# Designing a nanobody against a Streptomyces GAF domain-containing protein

Our target is a GAF domain-containing protein from an unclassified Streptomyces.

Target sequence: MTYYESTGHLLLTPVDREAPARAVRLLEMGLGQRADTELDAFSRHVAQTLEAPHAGVNFVGEERQFFAGLHHDPGVPAGGYPARVLTRDHGWCPHVVVRRRALVLEDVRDFARFAGNPVVDGSGVRSYLGAPLIDRRGIVLGTVCAVDLVPRRWGTEGLATVKALAAELLELLHAREDSRP

Starting nanobody, numbered sequentially along the chain: QVQLVESGGGSVQAGGSLRLSCAASGSPISDLNTGWFRQAPGKEREGVAALIPYRRTPYYANSVKGRFTVSLDNAKNTVYLQMNSLKPEDTALYYCAALSGSPAFPLRGENYDYWGQGTQVTVSA

Backbone model:
Amino acid sequence: MTYYESTGHLLLTPVDREAPARAVRLLEMGLGQRADTELDAFSRHVAQTLEAPHAGVNFVGEERQFFAGLHHDPGVPAGGYPARVLTRDHGWCPHVVVRRRALVLEDVRDFARFAGNPVVDGSGVRSYLGAPLIDRRGIVLGTVCAVDLVPRRWGTEGLATVKALAAELLELLHAREDSRP
Amino acid sequence: QVQLVESGGGSVQAGGSLRLSCAASGSPISDLNTGWFRQAPGKEREGVAALIPYRRTPYYANSVKGRFTVSLDNAKNTVYLQMNSLKPEDTALYYCAALSGSPAFPLRGENYDYWGQGTQVTVSA
Repeated sequence: MTYYESTGHLLLTPVDREAPARAVRLLEMGLGQRADTELDAFSRHVAQTLEAPHAGVNFVGEERQFFAGLHHDPGVPAGGYPARVLTRDHGWCPHVVVRRRALVLEDVRDFARFAGNPVVDGSGVRSYLGAPLIDRRGIVLGTVCAVDLVPRRWGTEGLATVKALAAELLELLHAREDSRP
Repeated sequence: QVQLVESGGGSVQAGGSLRLSCAASGSPISDLNTGWFRQAPGKEREGVAALIPYRRTPYYANSVKGRFTVSLDNAKNTVYLQMNSLKPEDTALYYCAALSGSPAFPLRGENYDYWGQGTQVTVSA
């Protein structure tokens, strides 16, 4: 646990015991090393569906996060989040992965354990919605997520939607794996 | 409590421009989430654009991105929809809507409490 001294907020980055197994699984699937045009398109679909300006497909490795899919609405400042490559202390996807459950943050500042994240003050992020990508072997590959610069009343509809998007993406990823020689 | 009056509709040829206005009373427009919706004959009403307090850039439906722009004039308590490069498919009755508080989905009409009566936009080929 680390305090983020410039803001006075507590920065909580979770311990991730499954990261080595995840890294092996990602390599097997050919995921998490480069930007992926199809996952960029899926991220645009996520942003449109959740009506959020920024969304992505994030594969969380041992030392970094890689947004293989990434969408930013034109003309909406992202302020550096999400980005293709991030350290593990940026954003809340590491929490989703370790908890193995979707995370619904309607206003990130309402949650002391999340409000100290550098993307709040550094990128202006106020709301987050993310779901884990639990593959057919039970390994959490990463997340599908969206963020907004204002609070959002995601509610049960938002939660159901992001879980459905995660399921949709998993079908795509498994179909890719099944088609590999 | 909040009343919304749209104006600025009319007829224009394809490729033309129109500017819609939505004048609010009963609350400062800057305290409201505002949205523009449209309904063509025989179609469901759809969200076009929304403007949320604190957010610098409005939300836009994919079909209008790059062509439509929302702006706000606090002194006149009015939100505008600038519509450029109009197409026959943009023909519809256009509504202004408003909501206080955080939005669930800015482009979904069921989240909005206050509605204007609408202004007609007709785009001829």

Every structure and effect we discuss comes from comparing computed models, and nothing is measured.

## CDR3 and its partners in CDR2

We begin with S102G+F105Y, and the predicted effect on binding, judged against the starting baseline, is a large reduction. In that baseline, the binder's Ser102 rests against target Pro151 and Arg153, hydrogen bonding to the arginine through its backbone. The binder's Phe105 lies against target Leu50, Glu51 and Glu157. Glycine adds flexibility and tyrosine adds a hydroxyl, but the variant has no reliable placement, so we cannot tell which matters.

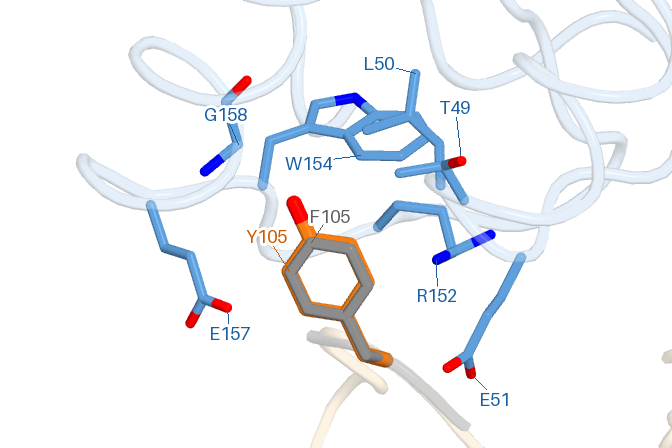
F105Y near target Leu50, Glu51 and Glu157, with the old side chain gray, the new one orange and target residues blue. The close-ups each come from a single predicted structure, whose polar contacts are dashed; a bond that most other predictions lack is treated as absent in the text.

In round two, predicted affinity following T57S+F105H turns out far lower. The binder's Thr57, in CDR2, touches target Gly75 and Val76 and hydrogen bonds to the glycine's backbone. Serine keeps the hydroxyl but drops the methyl, while histidine offers a smaller, more polar ring at 105. Both could weaken packing, though the modelled complex is too uncertain to show it.

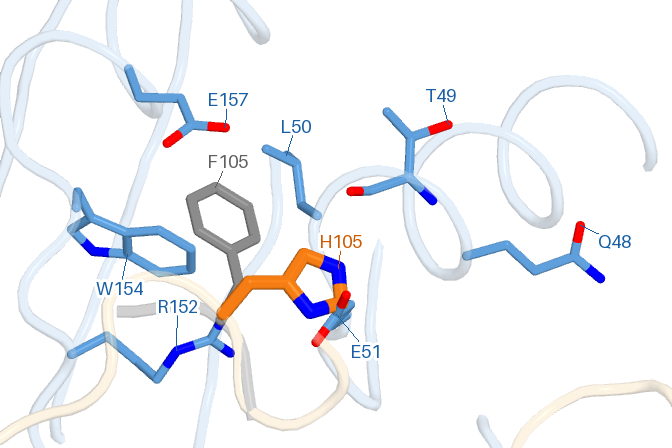
F105H, laid onto the earlier design's pose, near target Leu50, Glu51 and Glu157.

Once Y59R+F105A is introduced, the modelled interaction weakens sharply. The binder's Tyr59 leans on target Glu51 and Asp148, hydrogen bonding to the aspartate. You might expect arginine to suit those acids, but alanine removes the ring at 105 at the same time, and no convincing arrangement emerges.

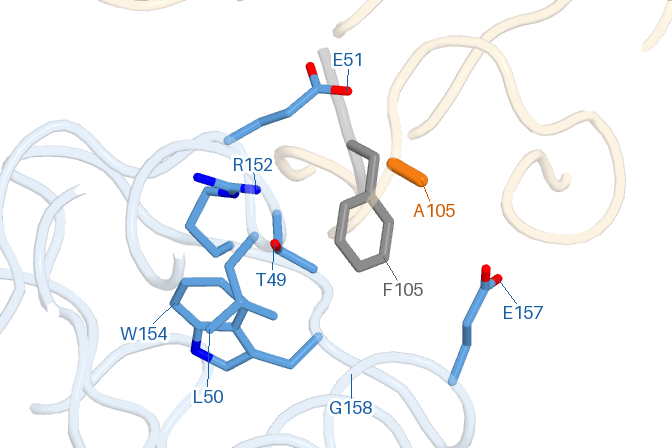
F105A beside target Leu50, Glu51 and Glu157.

Round four tests R56M+R108N. Predicted verdict: a heavy loss. The binder's Arg56 only grazes target Pro77, whereas its Arg108 forms salt bridges with target Glu51 and Glu157 and a hydrogen bond to the backbone of target Thr49. The variant's position is unresolved. I suspect the short, neutral asparagine, which cannot make those salt bridges, but that is an inference.

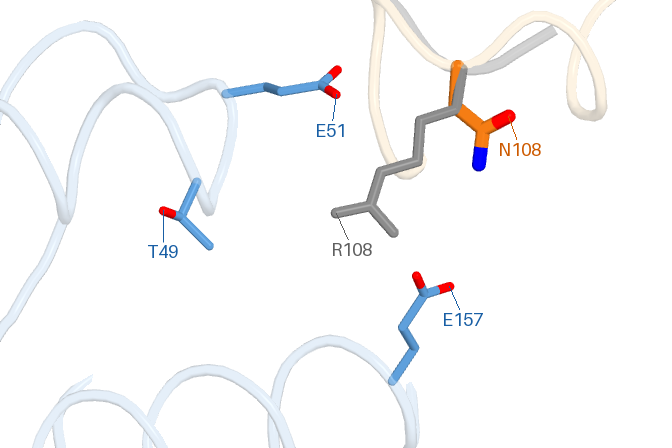
R108N near target Thr49, Glu51 and Glu157.

Benchmarked against the baseline, A104S+F105I ranks far lower for predicted binding. The binder's Ala104 sits against target Arg153, and its backbone hydrogen bonds to target Arg152. Serine makes that spot more polar, while isoleucine replaces the flat ring at 105 with a branched chain. No dependable pose results, hinting that hydrophobicity at 105 may not be enough.

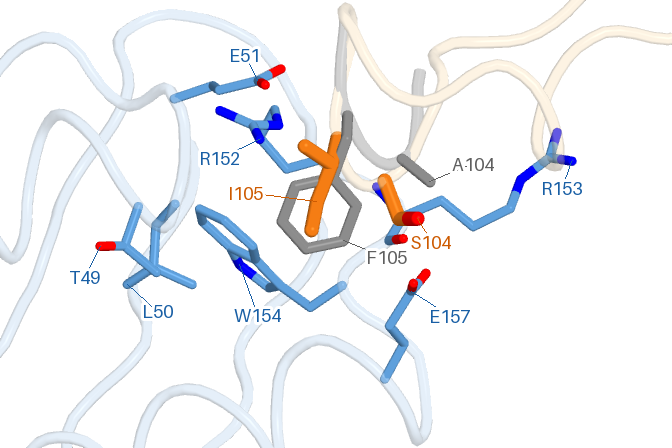
A104S+F105I near target Leu50, Glu51, Arg152 and Arg153.

## CDR2 and the acidic patches

For R55I+F105N, the computed effect on binding is a large reduction. The binder's Arg55 lies against target Pro53 and makes a salt bridge with target Asp148. Isoleucine cannot pair with that charge, and asparagine offers little nonpolar surface to target Leu50. Either could explain why the nanobody finds no clear seat.

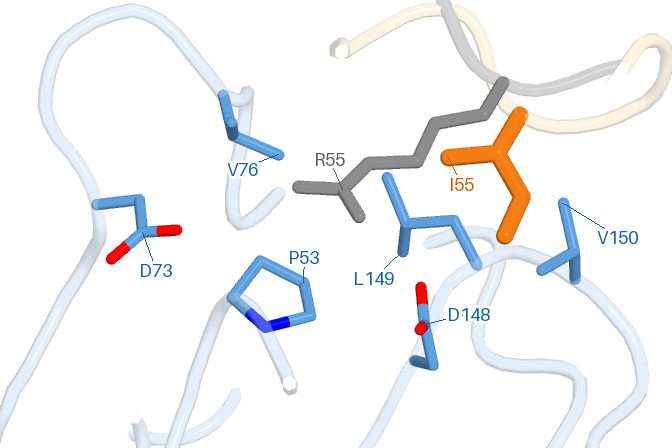
R55I, laid onto the earlier design's pose, near target Pro53, Asp148 and Val150.

Predicted affinity following T57D+L99I turns out far lower. The binder's Leu99, in CDR3, has no lasting contact with the target, although it might help shape the loop. Aspartate at 57 brings a negative charge to where threonine meets target Gly75 and Val76. That seems an awkward match, but without a trustworthy pose we cannot separate the edits.

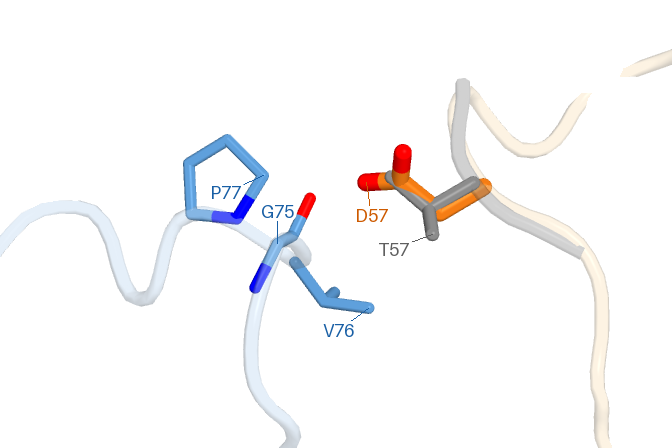
T57D near target Gly75, Val76 and Pro77.

With F105Y+R108M in place, the modelled interaction weakens greatly. These binder positions both face target Glu51 and Glu157. Methionine keeps much of arginine's length without its charge, so the salt bridges become impossible, while the neighboring ring acquires a hydroxyl. The placement is again uncertain, and the starting design remains our baseline.

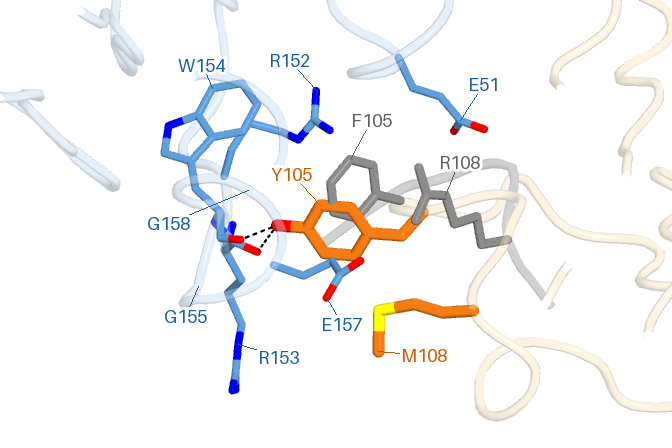
F105Y+R108M near target Glu51, Trp154 and Glu157.

Round nine tests R56K+Y59V. Predicted verdict: a gain. The binder's Lys56 brushes target Pro77, just as arginine does. Its Val59 gives up tyrosine's packing and hydrogen bond with target Asp148 and only skims target Glu51. Meanwhile, the binder's Arg55 now packs against Asp148, though it also approaches the like charge of target Arg152.

Elsewhere, the binder's Thr57 loses its hydrogen bond to target Gly75 and its contact with target Val76, and its Lys65 loses a salt bridge with target Asp73. Perhaps the smaller valine lets CDR2 settle differently, but the contacts do not readily explain the gain. Both edits carry forward into the new baseline.

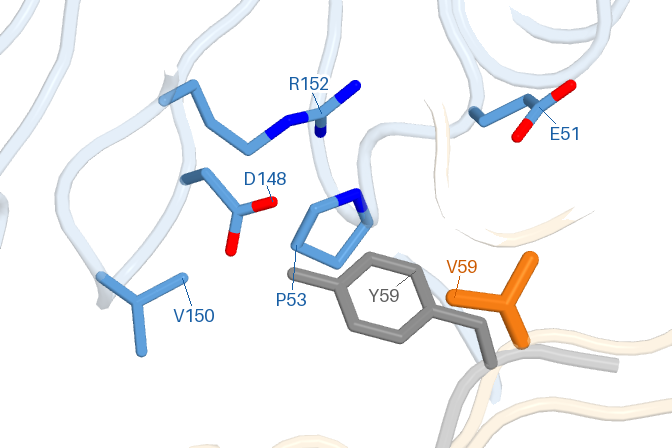
Y59V near target Glu51, Pro53 and Asp148.

Against this baseline, T57S+F105S ranks far lower for predicted binding. The binder's Thr57 now rests on target Asp73, and serine trims that side chain. At 105, serine removes the ring covering target Leu50, Glu51 and Glu157. That is the more drastic change and my likelier suspect, though the model gives no firm arrangement to inspect.

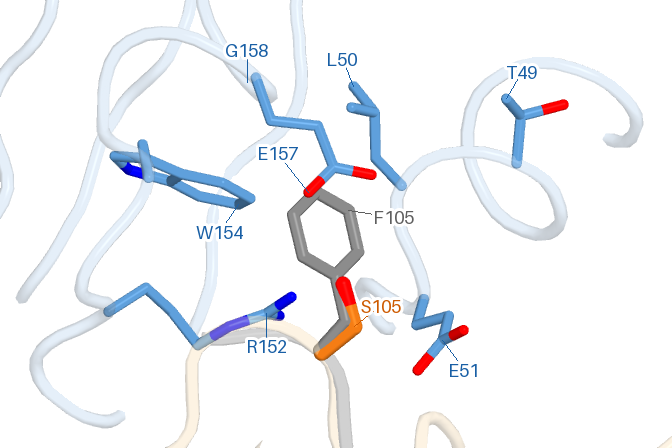
F105S, laid onto the earlier design's pose, near target Leu50, Glu51 and Glu157.

## Along the target's Pro151 to Arg153 loop

The predicted effect of R55Y+P103I on binding is a large reduction. Tyrosine removes the charge that the binder's Arg55 offers target Asp148. The binder's Pro103 makes a backbone-to-backbone hydrogen bond with target Arg153; isoleucine could keep that bond, but releases proline's constraint on the loop. With no credible pose, the cause stays open.

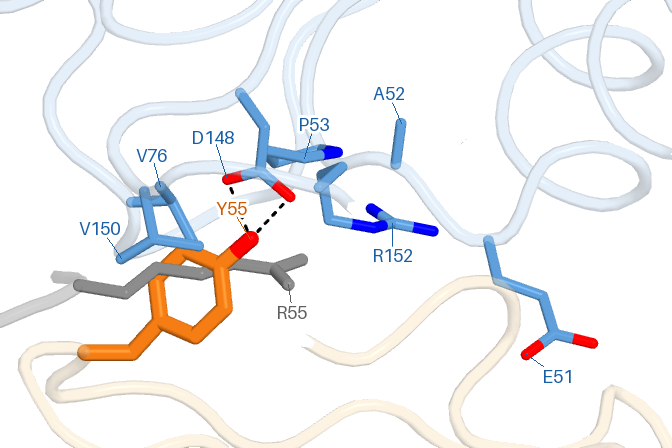
R55Y near target Pro53, Asp148 and Arg152.

Following S102N+R108F, predicted affinity turns out far lower. The binder's Ser102 touches target Pro151 and bonds to target Arg153 through its backbone, which asparagine could also do. Phenylalanine at 108, however, cannot keep the salt bridge to target Glu157. The complex is poorly defined, as with the other neutral replacements for Arg108.

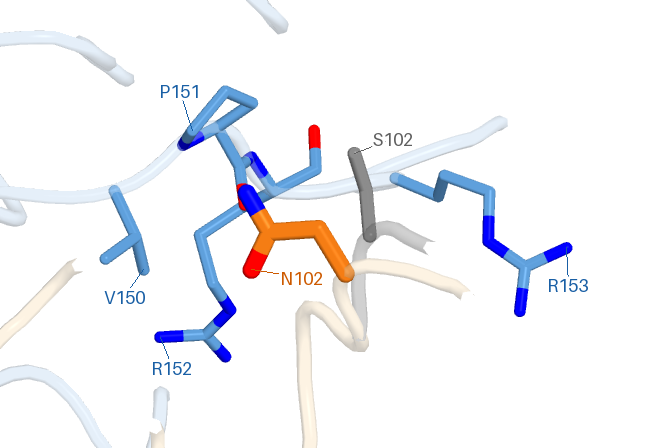
S102N, laid onto the earlier design's pose, near target Pro151, Arg152 and Arg153.

Once S102N+P103I is introduced, the modelled interaction strengthens. The binder's Asn102 still touches target Pro151, and both new residues keep their backbone hydrogen bonds to target Arg153. Bonds made by the main chain can survive a change of side chain. The binder's Thr57 also regains contact with target Val76, but so little changes locally that the gain is hard to explain.

This pair joins the baseline. Notice that each edit appears in one of the two preceding losses, which casts suspicion on their partners there, R55Y and R108F.

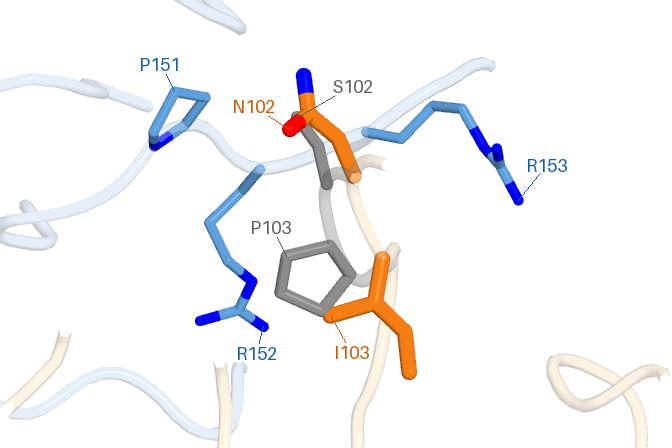
S102N+P103I beside target Pro151, Arg152 and Arg153.

## The pocket around the binder's position 105

Now we test R55Y+F105Y. Predicted verdict: a loss. This time we have a pose to read. The binder's Tyr55 trades the salt bridge with target Asp148 for a hydrogen bond, and packs against target Val76, Asp148 and Val150, leaving Pro53. Its Tyr105 keeps target Leu50 and hydrogen bonds to the backbones of target Trp154 and Gly158, but loses phenylalanine's packing on target Glu51, Glu157 and Gly158.

Nearby, the binder's Tyr54 and Lys56 gain packing, and its Thr57 swaps contact with target Val76 for a backbone bond to target Gly75. Its Asn62 leaves target Gln48. So tyrosine can be accommodated at both edited sites, but the new bonds apparently do not repay the lost charge pairing and packing. The baseline stays.

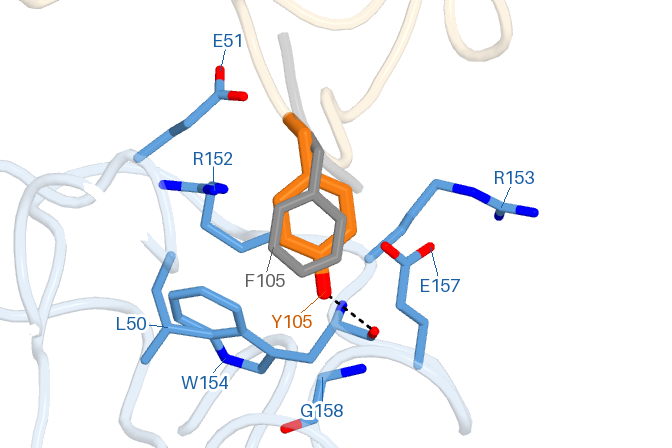
F105Y near target Leu50, Trp154, Glu157 and Gly158.

Benchmarked against the baseline, I103L+F105I ranks far lower for predicted binding. Leucine is a modest change at the binder's position 103, whose bond to target Arg153 uses the backbone. Isoleucine at 105 again removes the ring that lies against target Leu50, Glu51, Glu157 and Gly158. I suspect that edit, although no reliable pose confirms it.

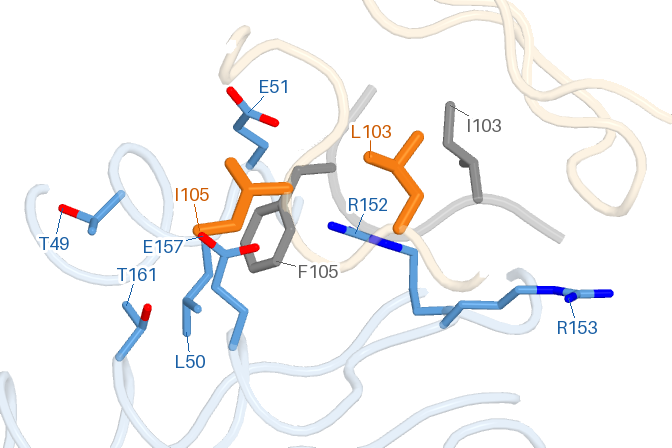
I103L+F105I near target Leu50, Glu51, Arg153 and Glu157.

## What this target asks of a binder

The best design comes from round thirteen and carries R56K+Y59V+S102N+P103I. Its predicted binding is far better than that of the start, with moderate confidence in the modelled interface.

Its sequence: QVQLVESGGGSVQAGGSLRLSCAASGSPISDLNTGWFRQAPGKEREGVAALIPYRKTPVYANSVKGRFTVSLDNAKNTVYLQMNSLKPEDTALYYCAALSGNIAFPLRGENYDYWGQGTQVTVSA

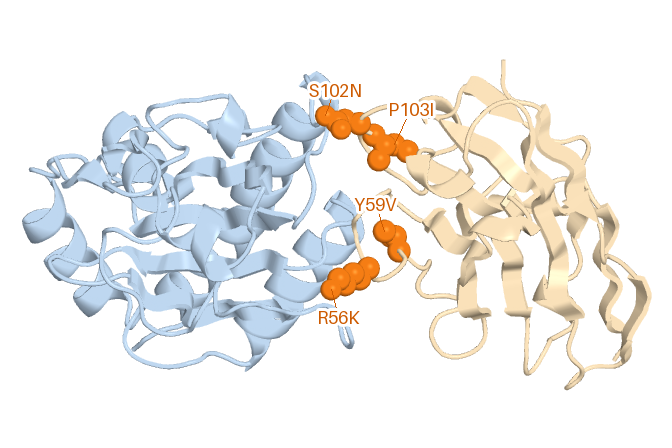
The whole final complex, with the target pale blue, the binder pale orange and side chains that differ from the start as orange spheres.

The predictions favor a CDR3 whose backbone, at binder positions 102 to 104 and 107, hydrogen bonds to target Arg153, Arg152 and Glu51. They favor phenylalanine at 105, against target Leu50 and its neighbors, and arginines at 55 and 108, paired with target Asp148 and Glu157. Every variant replacing any of these three side chains fares worse, although each also carries another edit.

Around that core, the models favor keeping the binder's Thr57 against target Val76, and they retain its Ile52 against target Val150 and its Asn62 against target Gln48. There is room for change in pairs: Lys56 with Val59, and Asn102 with Ile103. What they suggest avoiding is neutralizing the arginines at 55 and 108, shrinking or adding polarity to the ring at 105, and assuming that extra hydrogen bonds make a better design.